User: What surface does this 63-residue minibinder cover on its target, a DinB superfamily protein from Planctomycetaceae?

Target: MAPSADEITHEFIQELVHLLEQSRHKIKHCLNQLDLDQIWWRPETGLNSVGNLMLHLCGNLNQWAVCGINGLEDKRQREQEFSSERRLTRDELEIMLNHTIEQACQVMQSLSASTLLEKREIQGFSVSVLGALSHTVPHFVGHTHQIIYLTRLQTGDQYQFDWSPDSEKRRVPI

Starting binder: SPPVFDTEEQARRWTINLQMRRIGRALFGERGARAIEQVYNDNPDVTSAELAKKSFFRLAELR

Modelled complex:
């Protein structure tokens, strides 16, 4: 039997959920290797810390995948994500990360094929639900790799690589 | 090792294409994966959002 539009949608959503869960795991692995000063360290003036990137990731995902798809008002203060007058602790960052990803996944898992093509107004753009997810989830993945790089810059040869059989299986081509 | 990209858009495009190829393979075997790879190669200048849309419709056409 040929797959239906809803079956294609289900596979698309499951892949996006997988990407967010994988990113969460990688970010937590990085945080476990850094003290608070390292989490908020900037390599140079004008570059971001791990902490600032986490604020940015969660702000973007909340705006695009949580609020924007549901037509909810976005209260994001993007500028504050990069200025960090208050340094969140590791535990506060993890709570924020977990909550934001959980909310985004709940929204995504409720979607159907008919909903994916509906238009929303997000961050000044008119985009489909499909388009919004195809922006914010890859954006999350990209900044997760930046967080890994910043962590390796600070840990050097002491960096503990994150390996597991499940992670290897999912990354190896199907 | 991970690919190096000049722009965030290029990185997002790569991520979407990789995941859409996995979906195509799961649903239609290698012809699905190749179809999605062709969408990526044929559309070098579109955003990740537009690439995803084209890929989704291409999978629907394979039905």
């Amino acid at each position: 039997m040929a797959p239906s539009a809803d079956e294609i949608t289900h596979e698309f959503i499951q892949e996006l959920v997988h990407l967010l869960e994988q990113s969460r795991h990688k970010i937590k692995h990085c945080l476990n290797q850094l003290d608070l000063d390292q989490i908020w360290w900037r390599p140079e003036t004008g570059l971001n810390s791990v902490g600032n990137l986490m604020l940015h990731l969660c702000g973007n995902l909340n705006q695009w995948a949580v609020c924007g798809i549901n037509g909810l008002e976005d209260k994001r203060q993007r500028e504050q994500e990069f200025s960090s007058e208050r340094r969140l602790t590791r535990d506060e960052l993890e709570i924020m990360l977990n909550h934001t990803i959980e909310q985004a996944c709940q929204v995504m898992q409720s979607l159907s094929a008919s909903t994916l093509l509906e238009k929303r107004e997000i961050q000044g753009f008119s985009v489909s639900v499909l388009g919004a997810l195809s922006h914010t989830v890859p954006h999350f993945v990209g900044h997760t790799h930046q967080i890994i790089y910043l962590t390796r810059l600070q840990t050097g040869d002491q960096y503990q690589f994150d390996w597991s059989p499940d992670s290897e299986k999912r990354r190896v081509p199907i | 090792s991970p690919p190096v990209f000049d722009t965030e858009e290029q990185a997002r495009r790569w991520t979407i294409n990789l995941q859409m190829r996995r979906i195509g393979r799961a649903l239609f075997g290698e012809r699905g994966a190749r179809a999605i790879e062709q969408v990526y190669n044929d559309n070098p200048d579109v955003t990740s959002a537009e690439l995803a849309k084209k890929s989704f419709f291409r999978l629907a056409e394979l039905r």

Model: It covers a mostly helical surface. The binder's first helix lies across target I8, E11, F12 and E15 and reaches target H135, P138 and H139. Its third helix meets a hydrophobic patch that includes target L116, L117 and L130, and its tail rests by target P3. All structures and binding outcomes here are computed, with no measurements behind them.

User: What does S48R do to the starting binder?

Model: S48R weakens predicted binding. In the third helix, serine hydrogen-bonds to the backbone of target S134. Arginine may be too long for that spot, though this design cannot be placed reliably. The start remains the parent sequence, the best so far, on which edits are made.

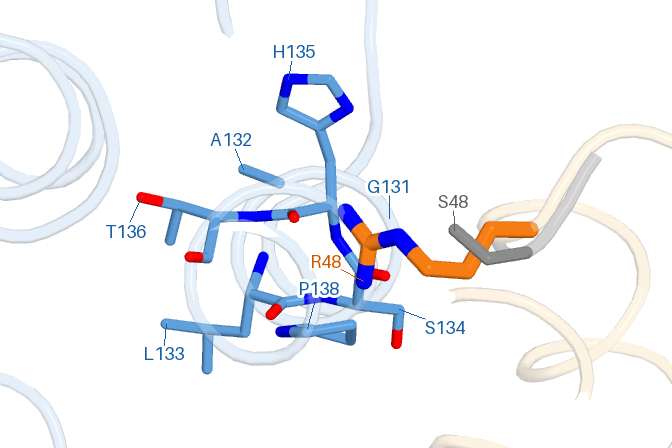
S48R is overlaid on the earlier pose near target S134 and H135, with the old side chain gray, the new one orange and target residues blue. In every panel, a dashed line is a polar contact in that particular model; the text counts only contacts that most of the models share.

User: What about K53M+R63W?

Model: K53M+R63W is a poorer predicted binder. Binder K53 only grazes target L130, while the terminal R63 lies along the target's first residues and hydrogen-bonds to its P3 backbone. Losing that bond could matter, but the new pose is uncertain and neither edit is isolated.

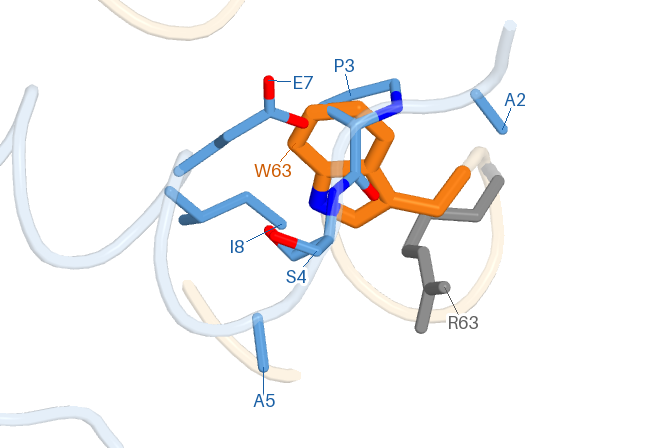
R63W is overlaid on the earlier pose beside target P3, S4 and I8.

User: And Q19N, in the first helix?

Model: Predicted binding is weaker with Q19N. The binder's glutamine rests against target L19. Asparagine keeps the amide on a shorter stem, perhaps offering less nonpolar surface, but there is no dependable pose to confirm this.

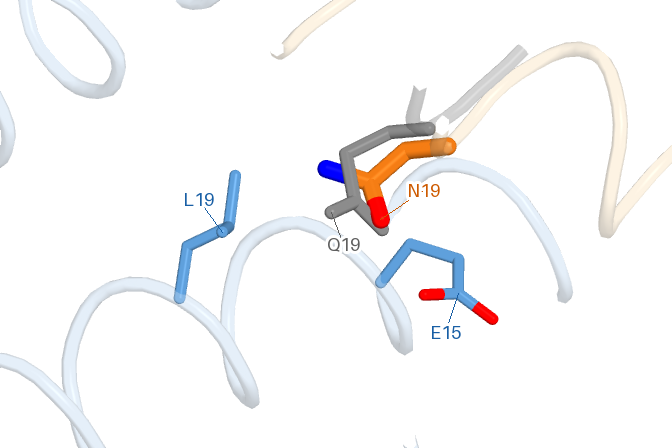
Q19N is shown with target E15 and L19.

User: How does A26K fare?

Model: A26K makes predicted binding much stronger and joins the parent sequence. Alanine has no lasting contact here, whereas lysine reaches from the first helix to form a salt bridge with target E11. That charge pairing probably drives the gain, and binder A52 also settles against target L130.

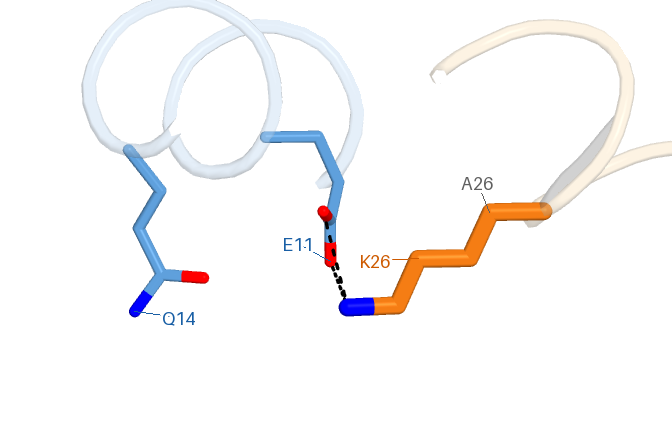
A26K is shown with target E11 and Q14.

User: What happens with K53E?

Model: K53E gives a better predicted binder and is carried forward. Where lysine only skims target L130, glutamate hydrogen-bonds to S128 on a target strand, although binder F56 loses contact with target T9. The new bond may help, but this comparison does not establish it as the cause.

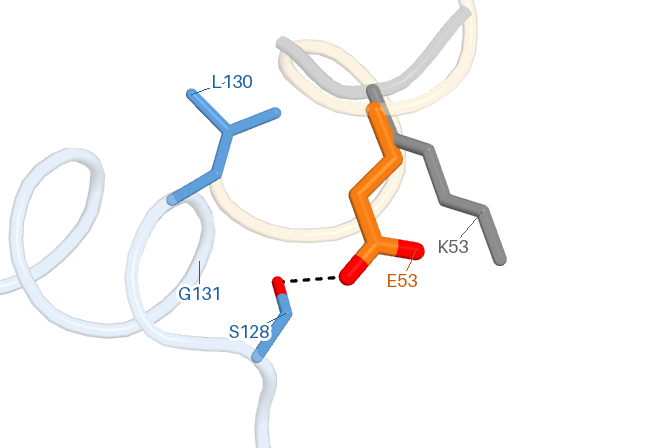
K53E is shown with target S128, L130 and G131.

User: And S48T+L59F?

Model: S48T+L59F has weaker predicted binding. Threonine touches target S134 without serine's backbone hydrogen bond, and phenylalanine meets target I8 as leucine does. Binder F56 gains target F12, while binder F57 loses target L117. Together with S48R, this suggests serine fits best, though L59F may share the blame.

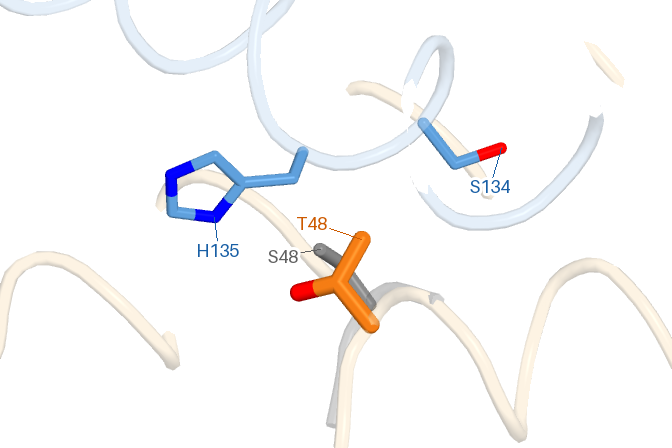
S48T is shown with target S134 and H135.

User: What does L27F do?

Model: L27F leaves predicted binding about the same, so leucine stays. Either side chain reaches from the first helix to target P3, I8 and E11, and the ring finds no new partner.

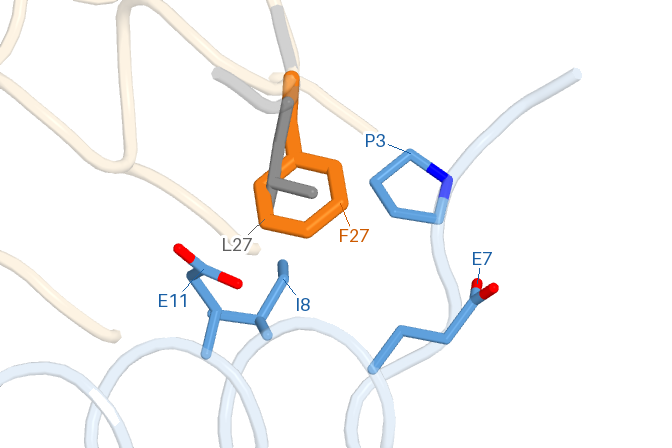
L27F is shown with target P3, E7, I8 and E11.

User: How about R63M?

Model: The R63M design is a poorer predicted binder. Methionine keeps the contacts with target P3, S4 and I8 and adds target A5, but its side chain cannot donate arginine's hydrogen bond to the target P3 backbone. In this parent sequence, that bond seems worth more than the added packing.

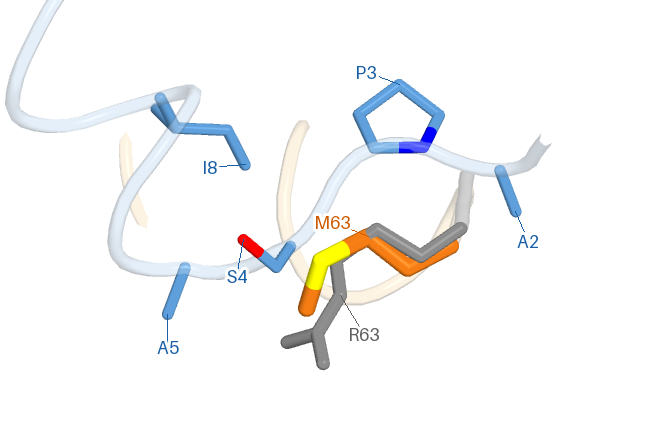
R63M is shown with target P3, S4, A5 and I8.

User: And P2S?

Model: Predicted binding is essentially unchanged by P2S, which is not kept. Neither proline nor serine holds a steady target contact from this loop at the binder's beginning.

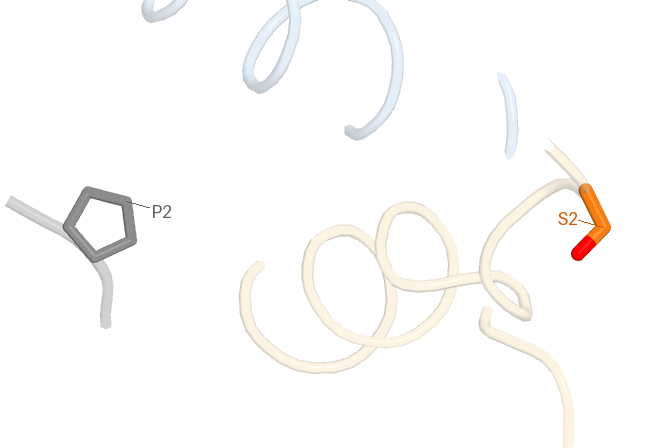
P2S is shown with the old binder overlaid on the new pose and no target residue close enough to draw.

User: What comes of Q19V?

Model: With Q19V, predicted binding is stronger, and the edit enters the parent sequence. Valine trades glutamine's contact with target L19 for packing against target E15 and L16. Since the similarly short asparagine fares poorly, nonpolar character probably matters more than shortening alone.

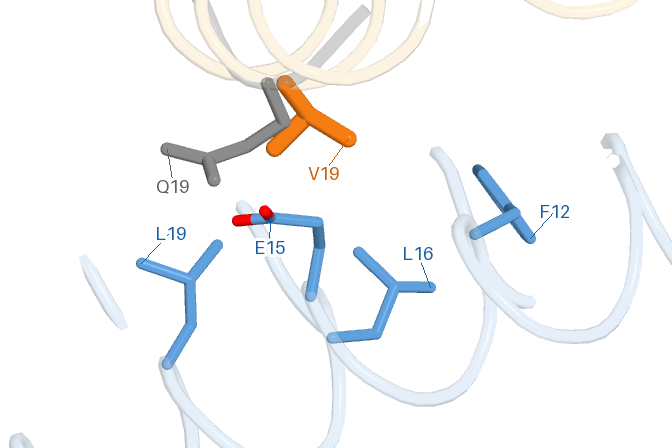
Q19V is shown with target F12, E15, L16 and L19.

User: What about A49S+F56Y?

Model: A49S+F56Y is a comparable predicted binder, and neither edit is kept. Serine stays against target G131 and adds a hydrogen bond to its backbone. Tyrosine retains target I8, L116 and L130, adds target L117 and hydrogen-bonds to target T9. The new bonds may only repay the cost of taking hydroxyls out of water.

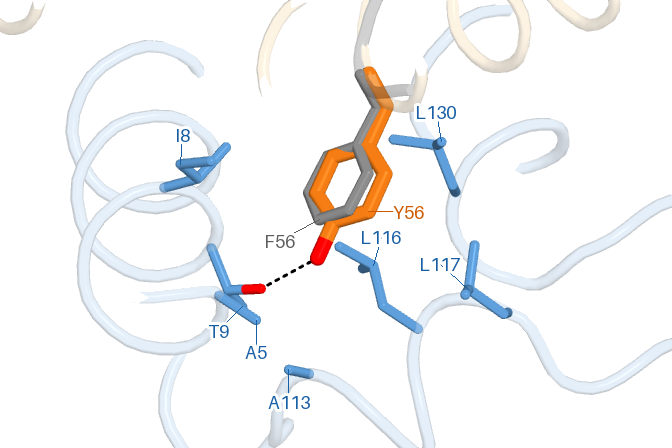
F56Y is shown with target I8, T9, L116, L117 and L130.

User: How does L27F do on the current parent sequence?

Model: L27F again makes little difference to predicted binding and is left out. The ring now adds target E7 to leucine's contacts. Among other shifts, binder V19 gains target F12 and binder I23 loses target E15, so the changes may offset one another.

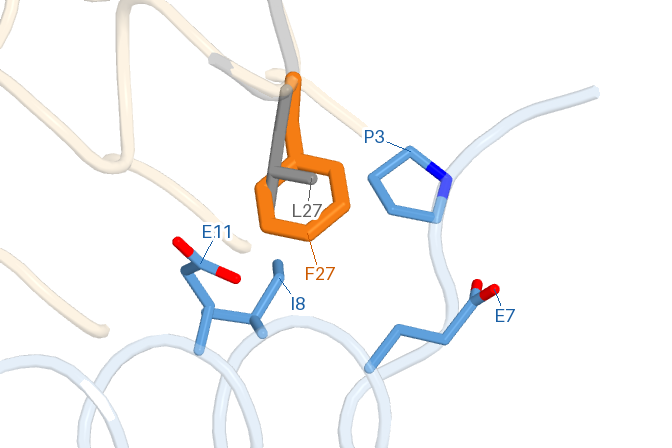
L27F is shown with target P3, E7, I8 and E11.

User: And R63L?

Model: Predicted binding holds level with R63L, so arginine stays. Leucine keeps target P3 and S4 and adds target A5 and I8. In this parent sequence arginine already lacks its backbone hydrogen bond, which may be why replacing it costs less than in R63M.

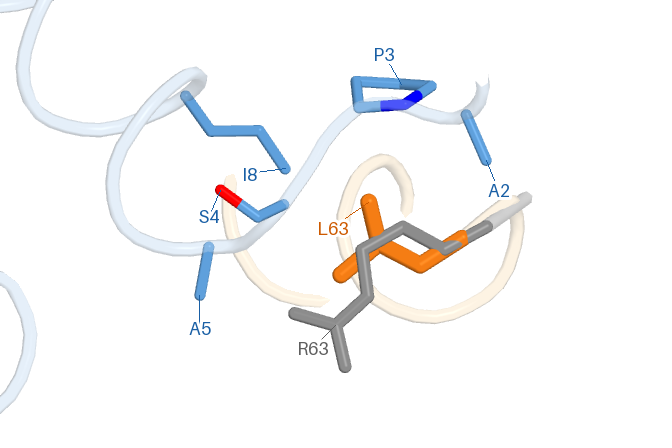
R63L is shown with target P3, S4, A5 and I8.

User: What does R12T do?

Model: R12T makes a poorer predicted binder. Arginine stretches from the first helix across target H135, P138 and H139, while threonine reaches only the proline. The shorter side chain probably leaves too much of this patch uncovered. A contact between binder P2 and target H145 also disappears.

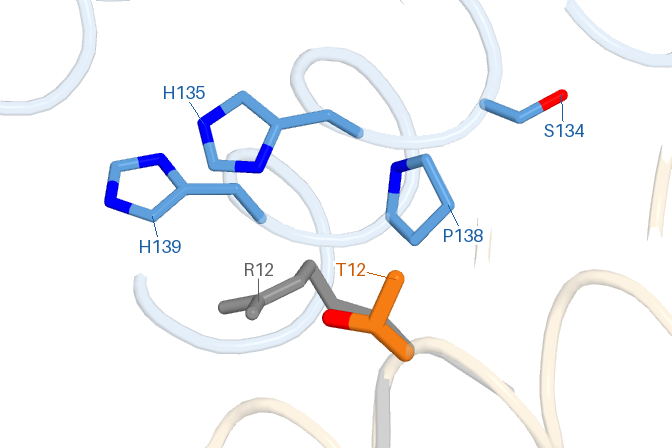
R12T is shown with target H135, P138 and H139.

User: And R12Y?

Model: R12Y matches the parent sequence fairly closely in predicted binding and is not adopted. Tyrosine gives up target H135 but covers target P138 and H139, suggesting that reach counts for more than charge. Binder P2 loses target H145 here too, so that loss is unlikely to explain R12T.

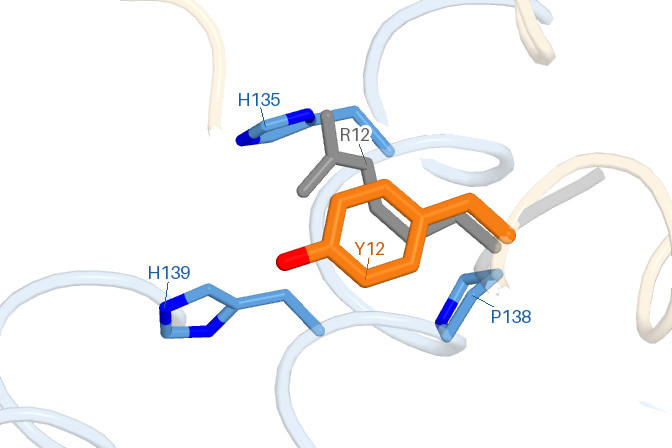
R12Y is shown with target H135, P138 and H139.

User: How does M20F+A60L fare?

Model: M20F+A60L is a better predicted binder and becomes the parent sequence. Phenylalanine takes over methionine's contact with target F12, pairing two aromatic rings. In the third helix, alanine scarcely reaches target I8, whereas leucine sits against target A5. Binder V19 also gains target F12, and binder F56 gains target L117. Fuller hydrophobic packing is a plausible reason, but neither edit can be credited alone.

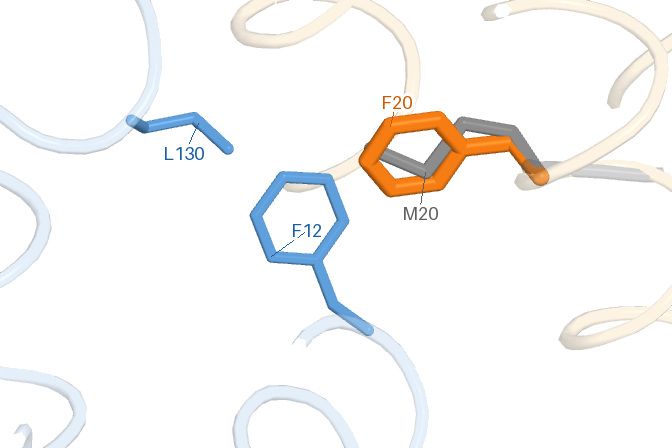
M20F is shown with target F12 and L130.

User: What about R63T?

Model: R63T has no clear effect on predicted binding and is not kept. Arginine now touches only target P3, as does threonine, so there seems little to lose. Binder L60 picks up target I8 without evident benefit.

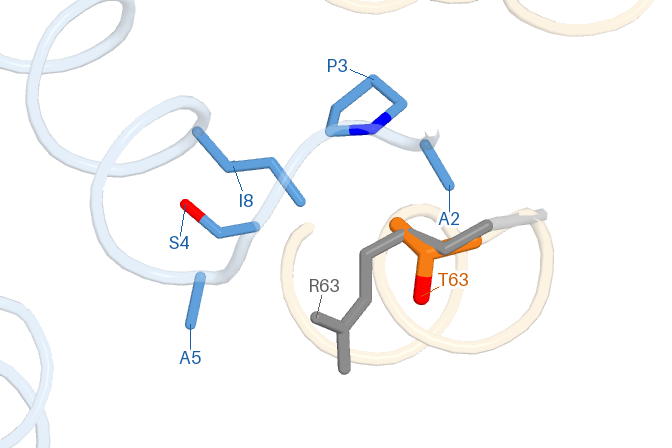
R63T is shown with target P3, S4 and I8.

User: And A49L?

Model: Predicted binding is similar with A49L, so alanine remains. Leucine extends the contact from target G131 to target V127 and H135. There appears to be room for it, but the contacts do not explain why filling that room earns nothing.

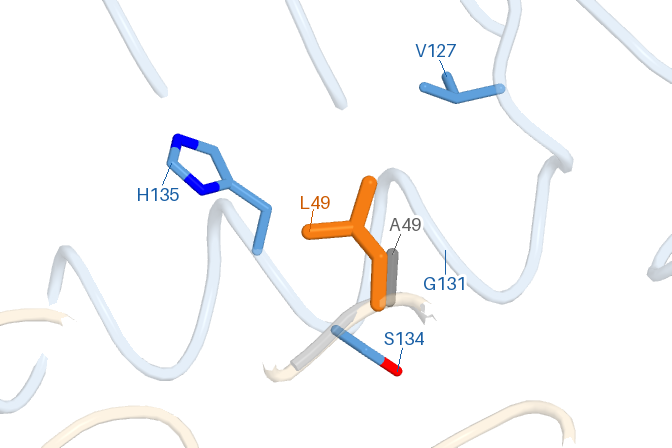
A49L is shown with target V127, G131 and H135.

User: What does E53R do?

Model: E53R is about as good a predicted binder as the parent sequence, which stands. Arginine loses the hydrogen bond to target S128 and just brushes target L130, much like the original lysine. Neither that bond nor negative charge therefore readily explains the gain from K53E.

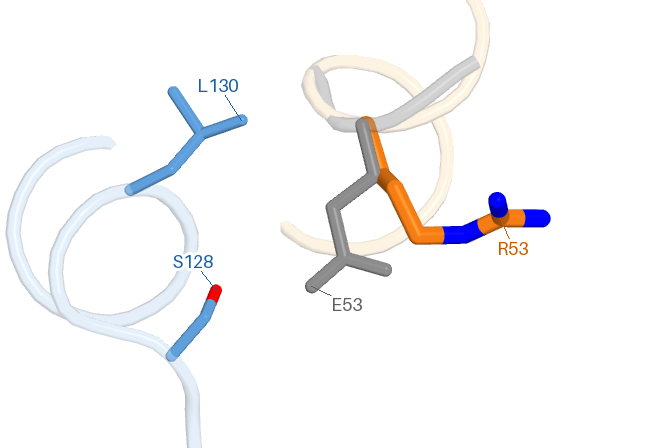
E53R is shown with target S128 and L130.

User: Which design is best overall?

Model: The design carrying Q19V+M20F+A26K+K53E+A60L, whose predicted binding is much stronger than the start's.

Final binder: SPPVFDTEEQARRWTINLVFRRIGRKLFGERGARAIEQVYNDNPDVTSAELAEKSFFRLLELR

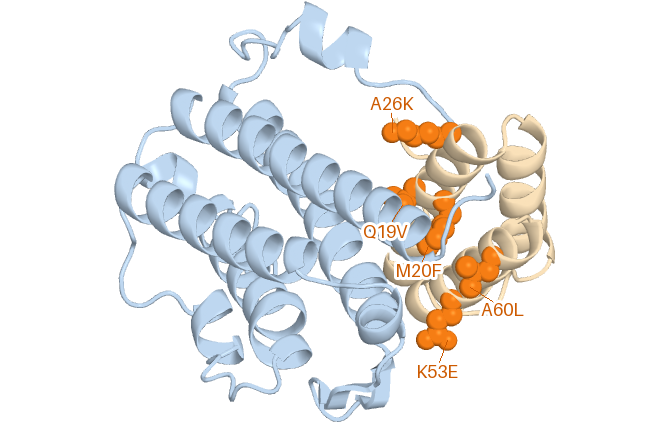
The final complex shows the target in pale blue and the binder in pale orange, with side chains that differ from the start as orange spheres.

User: What does this target want from a binder?

Model: On the binder's first helix, the predictions favor positive side chains at 22 and 26, facing target E15 and E11. They favor nonpolar ones at 19, 20, 23 and 27, around target I8, F12 and L16, and a long or aromatic one at 12, spanning target P138 and H139. On the third helix, they favor serine at 48 for the target S134 backbone, and hydrophobic bulk at 56, 57, 59 and 60 over target A5, I8, L116, L117 and L130. Support for binder F20 and L60 comes only as a pair, and glutamate and arginine serve about equally at 53.

The predictions argue against short polar residues at binder positions 12 and 19, against enlarging 48, and against replacing binder R63 while it holds its backbone hydrogen bond. Extra bulk at binder 27 or 49 is tolerated but brings no stronger predicted binding.